A two-helix minibinder against a clostridial ACT domain-containing protein

The starting design is a 68-residue minibinder that lays two helices against the strands and neighbouring loops of an ACT domain-containing protein from Clostridia. All structures here are models, and each effect on binding is computed rather than measured.

Target sequence: MIIKQLSVFVENKKGRLLSIVEILAENDIDISSLSIADTADFGVLRLIVDKPNEAKAALKEAGIVVKITDVVAVVMEDAPGGVAAALRVVYDNDIDVEYMYAAIGKTTGKALMVLRPSDLEKAEEVLTKAGFGAVNPGDIYRI

Starting binder: SSEEFRREIKEFLRRIISGLQDYLWDVLEEHVLNSGASEEDREYFREEYREVMRFIRELLKILKILDQ

Co-folded model of the target and the binder:
């Protein structure tokens, strides 16, 4: 399933992460997953939220540099080898992965895997055919 | 009406701010995120970010005054 990720520039990470989370909370926006890719001076915060367009607007109003990025979401069993099985499908179909991150479902025993593949539509197709693509939209934001 | 004019000015400022933020993201991607960034690339982005954000902050101040 192709979903919207927030990509947020974070300069001087001390205090900036709290500021971003507080803005989202003030706007009643739930965060289901996050990942930080960083250097010593700055980073990119990657977020999956329930209201991505509202989140982008709120962060922009606060002067925060943010973009919506399309990514692939896969829900799988929270069991050994699940991630490896999904990645094997992607690589066997000649699709590279720029990055990935995951969240473990607290109530479902399922895991959400988010990936940025070299070919979004092909990755969604091959993962769906392999049985990884059956995702209810609510499950992405509730794990 | 004066309320409609004020609303139109606010919307115009928001579009300018958003465009400048999108520009900064494009500079970040081009110079820092897409390859092993050199120190020159990172410094170029830092300088652009600093200058453009200074301007964005001034526009945000005007936007706050108009939101009173």
């Amino acid at each position: 399933m192709i979903i919207k990720q927030l990509s947020v520039f974070v300069e001087n990470k001390k205090g900036r992460l709290l500021s971003i989370v507080e803005i989202l909370a003030e706007n009643d926006i739930d965060i289901s997953s996050l990942s930080i890719a960083d250097t010593a001076d700055f980073g990119v915060l990657r977020l999956i939220v329930d209201k991505p367009n509202e989140a982008k607007a709120a962060l922009k109003e606060a002067g925060i540099v943010v973009k919506i990025t399309d990514v692939v979401a896969v829900v799988m069993e929270d069991a050994p080898g699940g991630v490896a099985a999904a990645l094997r499908v992607v690589y066997d179909n000649d699709i590279d992965v720029e990055y990935m991150y995951a969240a473990i479902g607290k109530t479902t025993g399922k895991a959400l895997m988010v990936l940025r593949p070299s070919d979004l539509e092909k990755a969604e197709e091959v993962l769906t055919k392999a049985g990884f693509g059956a995702v209810n939209p609510g499950d992405i934001y509730r794990i | 009406s004066s309320e409609e004019f004020r609303r139109e000015i606010k919307e115009f400022l928001r579009r300018i701010i958003s465009g400048l933020q999108d520009y900064l993201w494009d500079v970040l991607e081009e110079h820092v995120l897409n390859s092993g960034a050199s120190e020159e690339d990172r410094e170029y982005f830092r300088e652009e970010y600093r200058e453009v954000m200074r301007f964005i902050r001034e526009l945000l101040k005007i936007l706050k005054i108009l939101d009173q």

On the binder's first helix, W25 rests against target S7, V8, F9, V44, V65 and K67, with binder L24, L28, V32 and L33 extending the hydrophobic contact. Binder Q21 hydrogen-bonds to the backbone of target K60 and I64, while R14, D22 and E29 form salt bridges with target E61, K60 and K67, respectively. The second helix places F45 and Y49 on target F9. Every mutation below is in the binder, and each trial builds on and is compared with the best design so far, the current lead.

Trial 1 changes R to F at position 42 and Y to N at position 49, and predicted affinity decreases sharply. Binder R42 lies against target F42, and Y49 against target F9 and E11. Asparagine is probably too short to replace that ring, but the variant cannot be placed reliably, so its contacts are unknown.

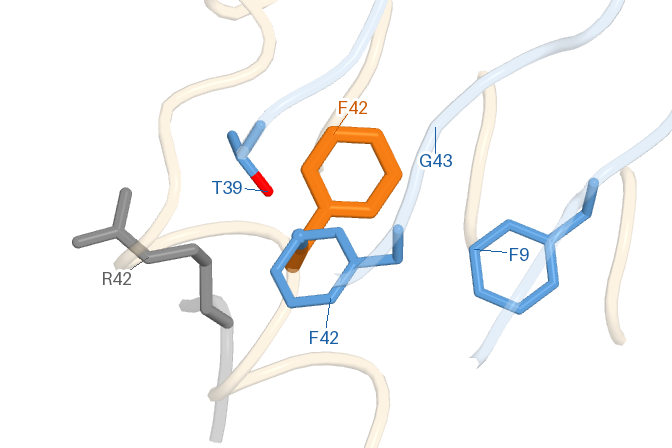
R to F at position 42 near target F9, T39 and F42, with the old side chain gray, the new one orange and target residues blue. Throughout, dashed lines are the polar contacts of just the one model drawn; the description keeps to bonds found in a majority of the models.

Trial 2 combines Q to T at position 21, W to M at 25 and Y to W at 49. It is predicted to bind far worse. The backbone hydrogen bonds of Q21 and both aromatic contacts with target F9 are disturbed at once, and no dependable pose emerges to separate their effects.

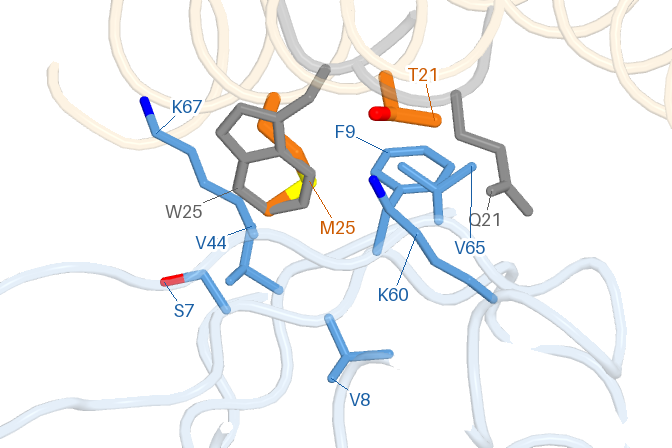
W to M at position 25 and Q to T at 21, with target F9, K60, V65 and K67.

With Y to F at position 49 and L to F at 63, trial 3 sends computed binding down. The first mutation removes only a hydroxyl near target E11; the second adds bulk where leucine just grazes target E61. Either could matter, and the pose is uncertain.

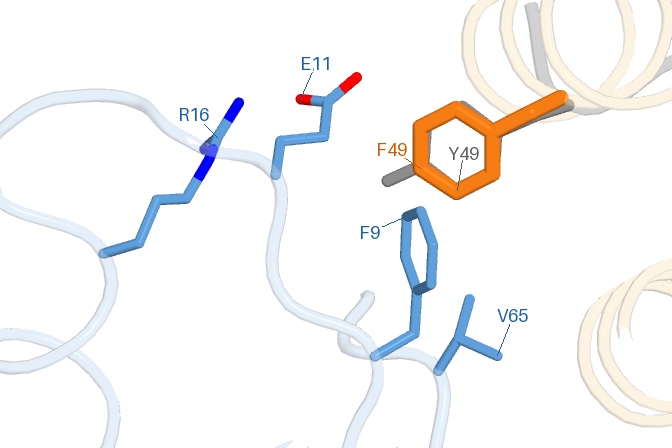
Y to F at position 49, with target F9, E11, R16 and V65.

Trial 4 makes W to F at position 25 and L to A at 28, leaving predicted affinity about the same. Phenylalanine reaches the same target residues as tryptophan. Alanine keeps target F9 but loses F42, while binder L33 gains F9 and F45 gains F42. Neighbours appear to compensate for the smaller side chains. The starting design remains the current lead.

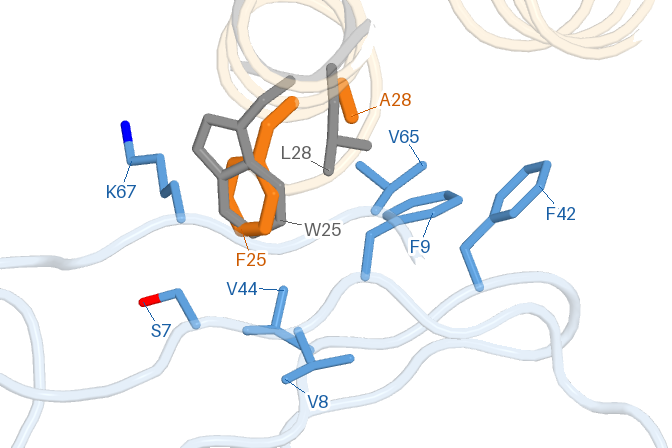
W to F at position 25 and L to A at 28, with target F9, F42, V44 and V65.

In trial 5, Q to L at position 21, V to I at 32 and Y to I at 49 are expected to hurt badly. Leucine cannot make glutamine's side-chain hydrogen bonds, and isoleucine offers target F9 no ring. Without a trustworthy pose, these remain possible causes only.

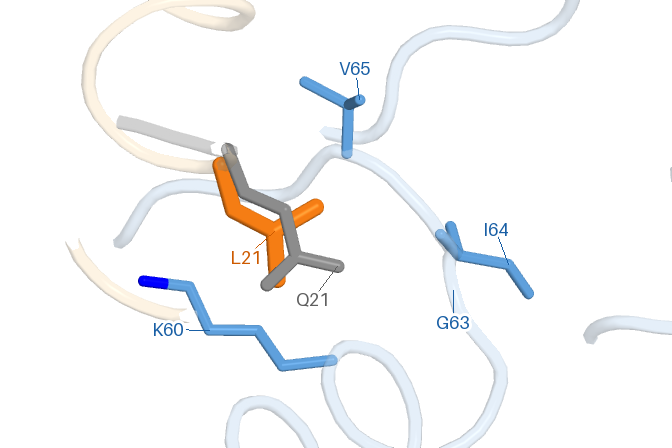
Q to L at position 21, overlaid on the earlier pose, with target K60, G63, I64 and V65.

Trial 6 introduces S to L at position 18 and L to E at 60, and predicted affinity is much lower. Binder S18 hydrogen-bonds to target K60, which leucine's side chain cannot do. Binder L60 lies near target E61, where a glutamate may be repelled. The model gives no reliable arrangement to check.

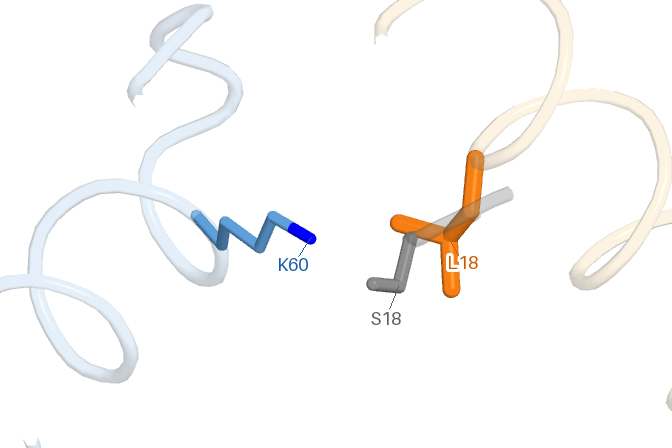
S to L at position 18, with target K60.

Trial 7 pairs W to F at position 25 with V to Y at 32 and is predicted to bind worse. A large ring replaces the valine on target F42, and the pose becomes uncertain. Since F25 is tolerated in trial 4, the trouble may lie with tyrosine or with this particular combination.

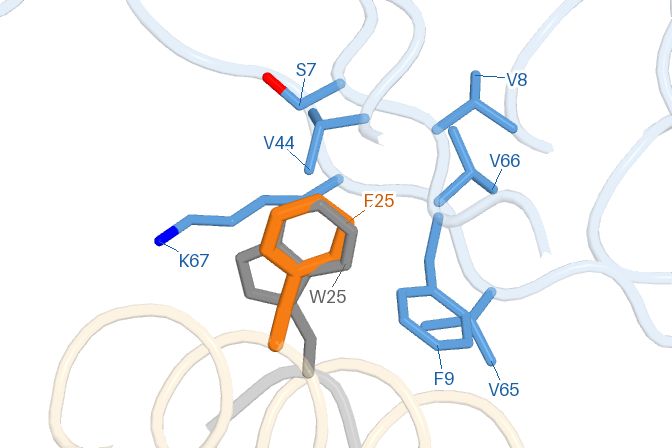
W to F at position 25, with target S7, F9, V44, V65 and K67.

For trial 8, W to A at position 25 and M to H at 53, computed binding is essentially unchanged. Alanine retains only target F9 and K67, and the binder shifts. Binder H53 hydrogen-bonds to the backbone of target G63, D26 pairs with target K67, and E29 and L33 reach F9. Binder F45 and Y49 leave F9, and R14 loses target E61. The new contacts seem to offset the losses, and the current lead stays.

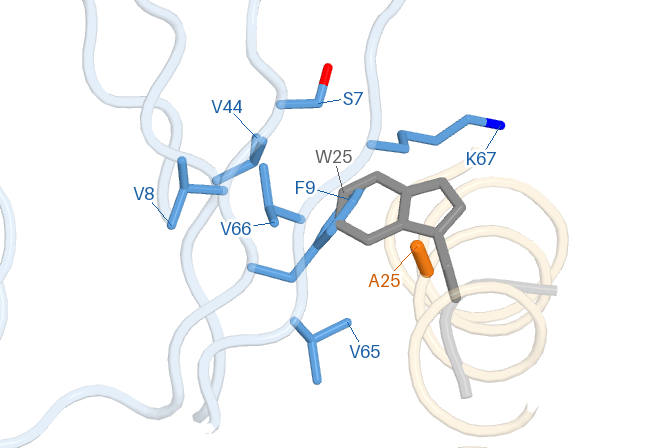
W to A at position 25, with target F9, V44, V65 and K67.

Trial 9 brings together Q to T at position 21, V to Y at 32 and L to V at 60. Predicted affinity increases greatly. Threonine gives up the backbone hydrogen bonds and sits against target G63, while valine settles on target A62. Tyrosine extends beyond target F42 to T39 and D41, hydrogen-bonding to D41. Binder W25 also gains target V66, I56 gains G63, and R57 forms a salt bridge with E11.

Smaller side chains may let the helices approach the loop around target G63 while tyrosine reaches the other loop. T21 and Y32 each appear in an earlier unfavorable trial, so context evidently matters and no single mutation earns the credit. This design becomes the current lead.

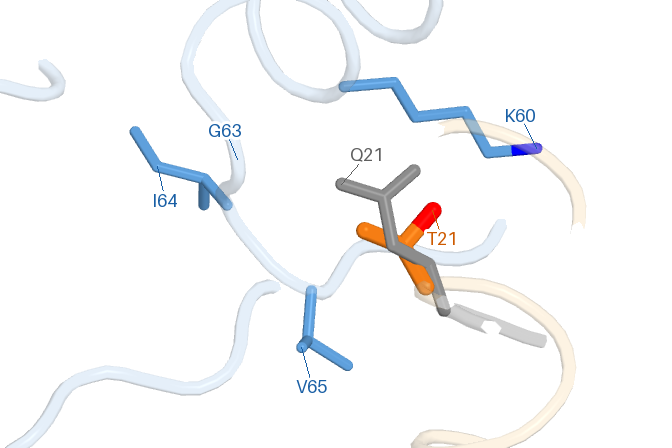
Q to T at position 21, with target K60, G63, I64 and V65.

Trial 10 tries D to R at position 22, L to R at 24 and L to I at 33, and computed binding goes down steeply. No pose is dependable, but the chemistry suggests why: R22 puts a positive charge where aspartate pairs with target K60, and R24 puts another where leucine covers target V65. The subtler change beside target F42 cannot be judged separately.

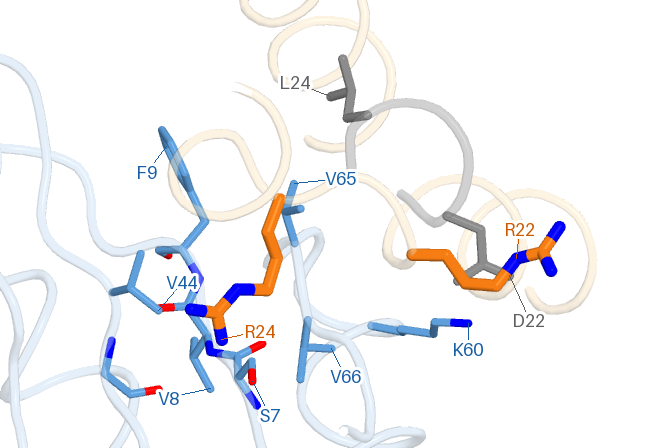
D to R at position 22 and L to R at 24, overlaid on the earlier pose, with target F9, V44, K60 and V65.

Trial 11 makes T to Q at position 21 and W to R at 25; predicted affinity is far lower. Glutamine restores a longer side chain by target G63. Arginine brings charge to the patch around target F9 and V65, close to positive K67. That mismatch is plausible, though the binder's placement is unresolved.

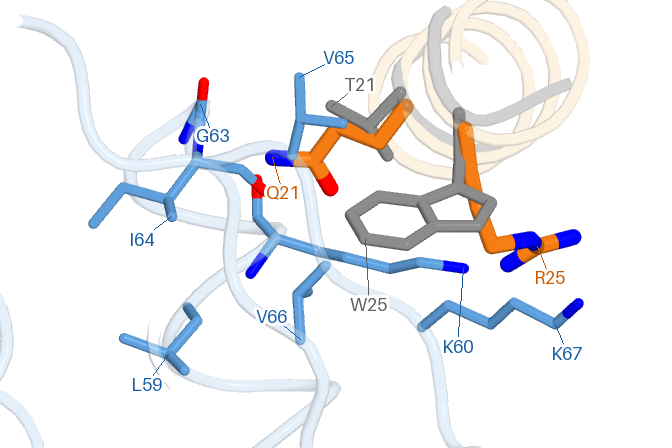
W to R at position 25 and T to Q at 21, overlaid on the earlier pose, with target G63, V65 and K67.

In trial 12, E to K at position 29, Y to F at 32 and R to Y at 57 are expected to hurt considerably. They remove the groups that pair with target K67, D41 and E11, respectively. Losing R57 should ease repulsion from target K13 and R16, but apparently not enough, and no convincing pose is found.

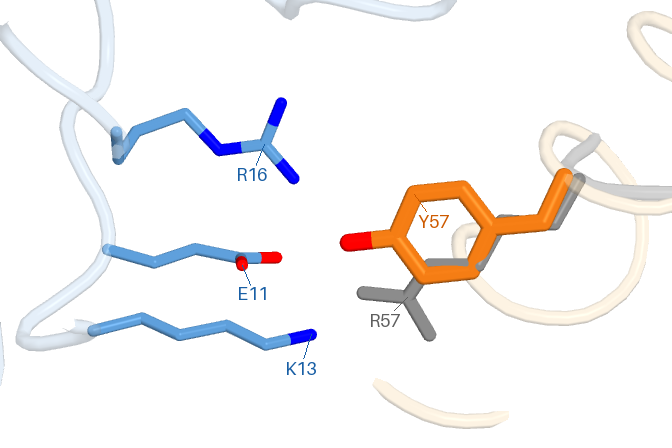
R to Y at position 57, overlaid on the earlier pose, with target E11, K13 and R16.

Trial 13 uses T to Q at position 21, W to R at 25 and L to A at 28, and is predicted to bind much worse. Trimming the leucine on target F9 and F42 does not rescue the pair from trial 11, and placement is again uncertain.

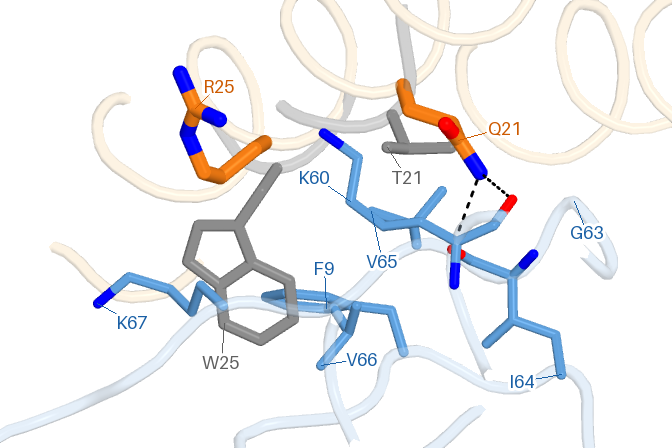
W to R at position 25 and T to Q at 21, with target F9, G63, V65 and K67.

Trial 14 couples L to A at position 28 with R to S at 50, and predicted affinity is higher. Alanine keeps target F9 and releases F42. Binder Y32 and L33 now reach F9, and Y32 leaves target D41 to hydrogen-bond with T39, while binder Y49 loses a hydrogen bond to target E11. Alanine may make room for its neighbours. Position 50 has no persistent target contact before or after, though an indirect contribution remains possible. Both mutations join the current lead.

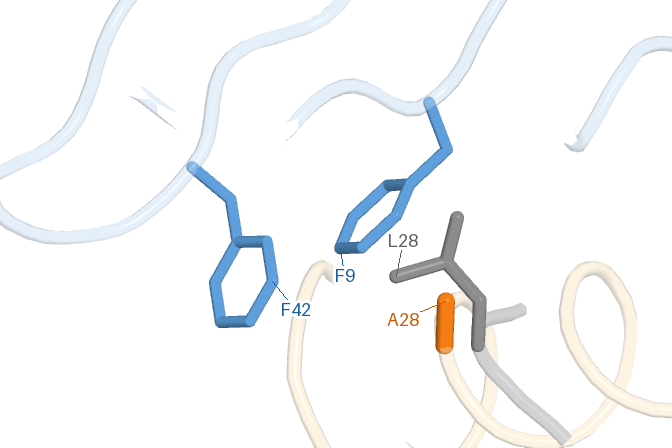
L to A at position 28, with target F9 and F42.

With I to E at position 17 and Y to V at 32, trial 15 shows a large decrease in predicted affinity. Valine lacks the reach and hydroxyl with which tyrosine engages target F9, T39 and F42. Glutamate adds charge where isoleucine only brushes target K60 and G63. An unreliable pose leaves their shares unknown.

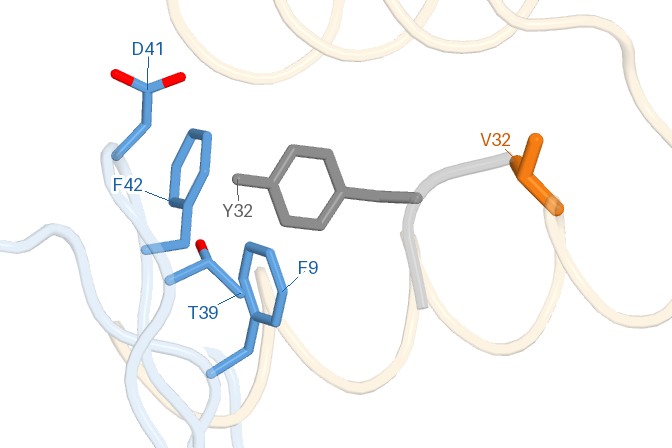
Y to V at position 32, overlaid on the earlier pose, with target F9, T39, D41 and F42.

Trial 16 changes F to R at position 5 and E to A at 8, and computed binding holds about level. Neither position consistently touches the target, before or after, which fits the result. These mutations are not carried forward.

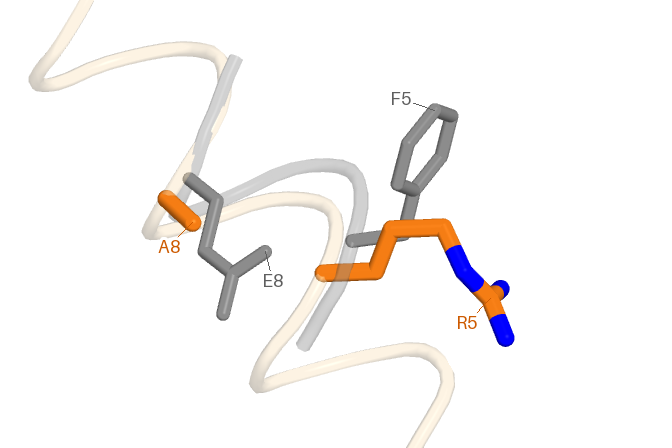
F to R at position 5 and E to A at 8, with no target residue near enough to draw.

The best design overall comes from trial 14. It carries T21, A28, Y32, S50 and V60, has a confidently modelled interface, and is predicted to bind far better than the start.

Final binder: SSEEFRREIKEFLRRIISGLTDYLWDVAEEHYLNSGASEEDREYFREEYSEVMRFIRELVKILKILDQ

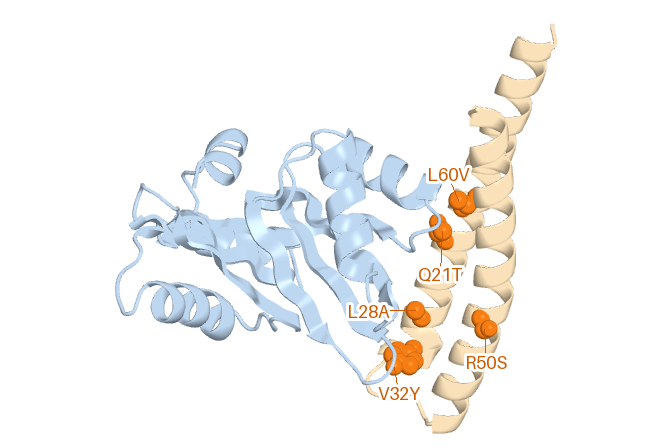
The final complex, with the target pale blue, the binder pale orange and side chains that differ from the start as orange spheres.

The predictions favor hydrophobic cover over target F9, F42 and V65, supplied by binder L24, W25, Y32, L33, F45 and Y49. Position 25 tolerates phenylalanine or alanine in some combinations, whereas both arginine variants fare poorly. Tyrosine looks safest at 49, since every variant replacing it lowers predicted affinity. Compact side chains are favored in combination: T21 and V60 by target G63 and A62, and A28 beside a Y32 that can hydrogen-bond to the loop containing target T39 and D41.

Around this core, the models favor complementary polar partners: binder S18 and D22 for target K60, E29 for K67, R14 for E61, R46 for D41 and R57 for E11. They disfavor reversing the charges at 22 and 29, adding charge over the hydrophobic patch, or placing an acid at 60 near target E61. Because every trial changes several residues, these preferences are best supported as combinations.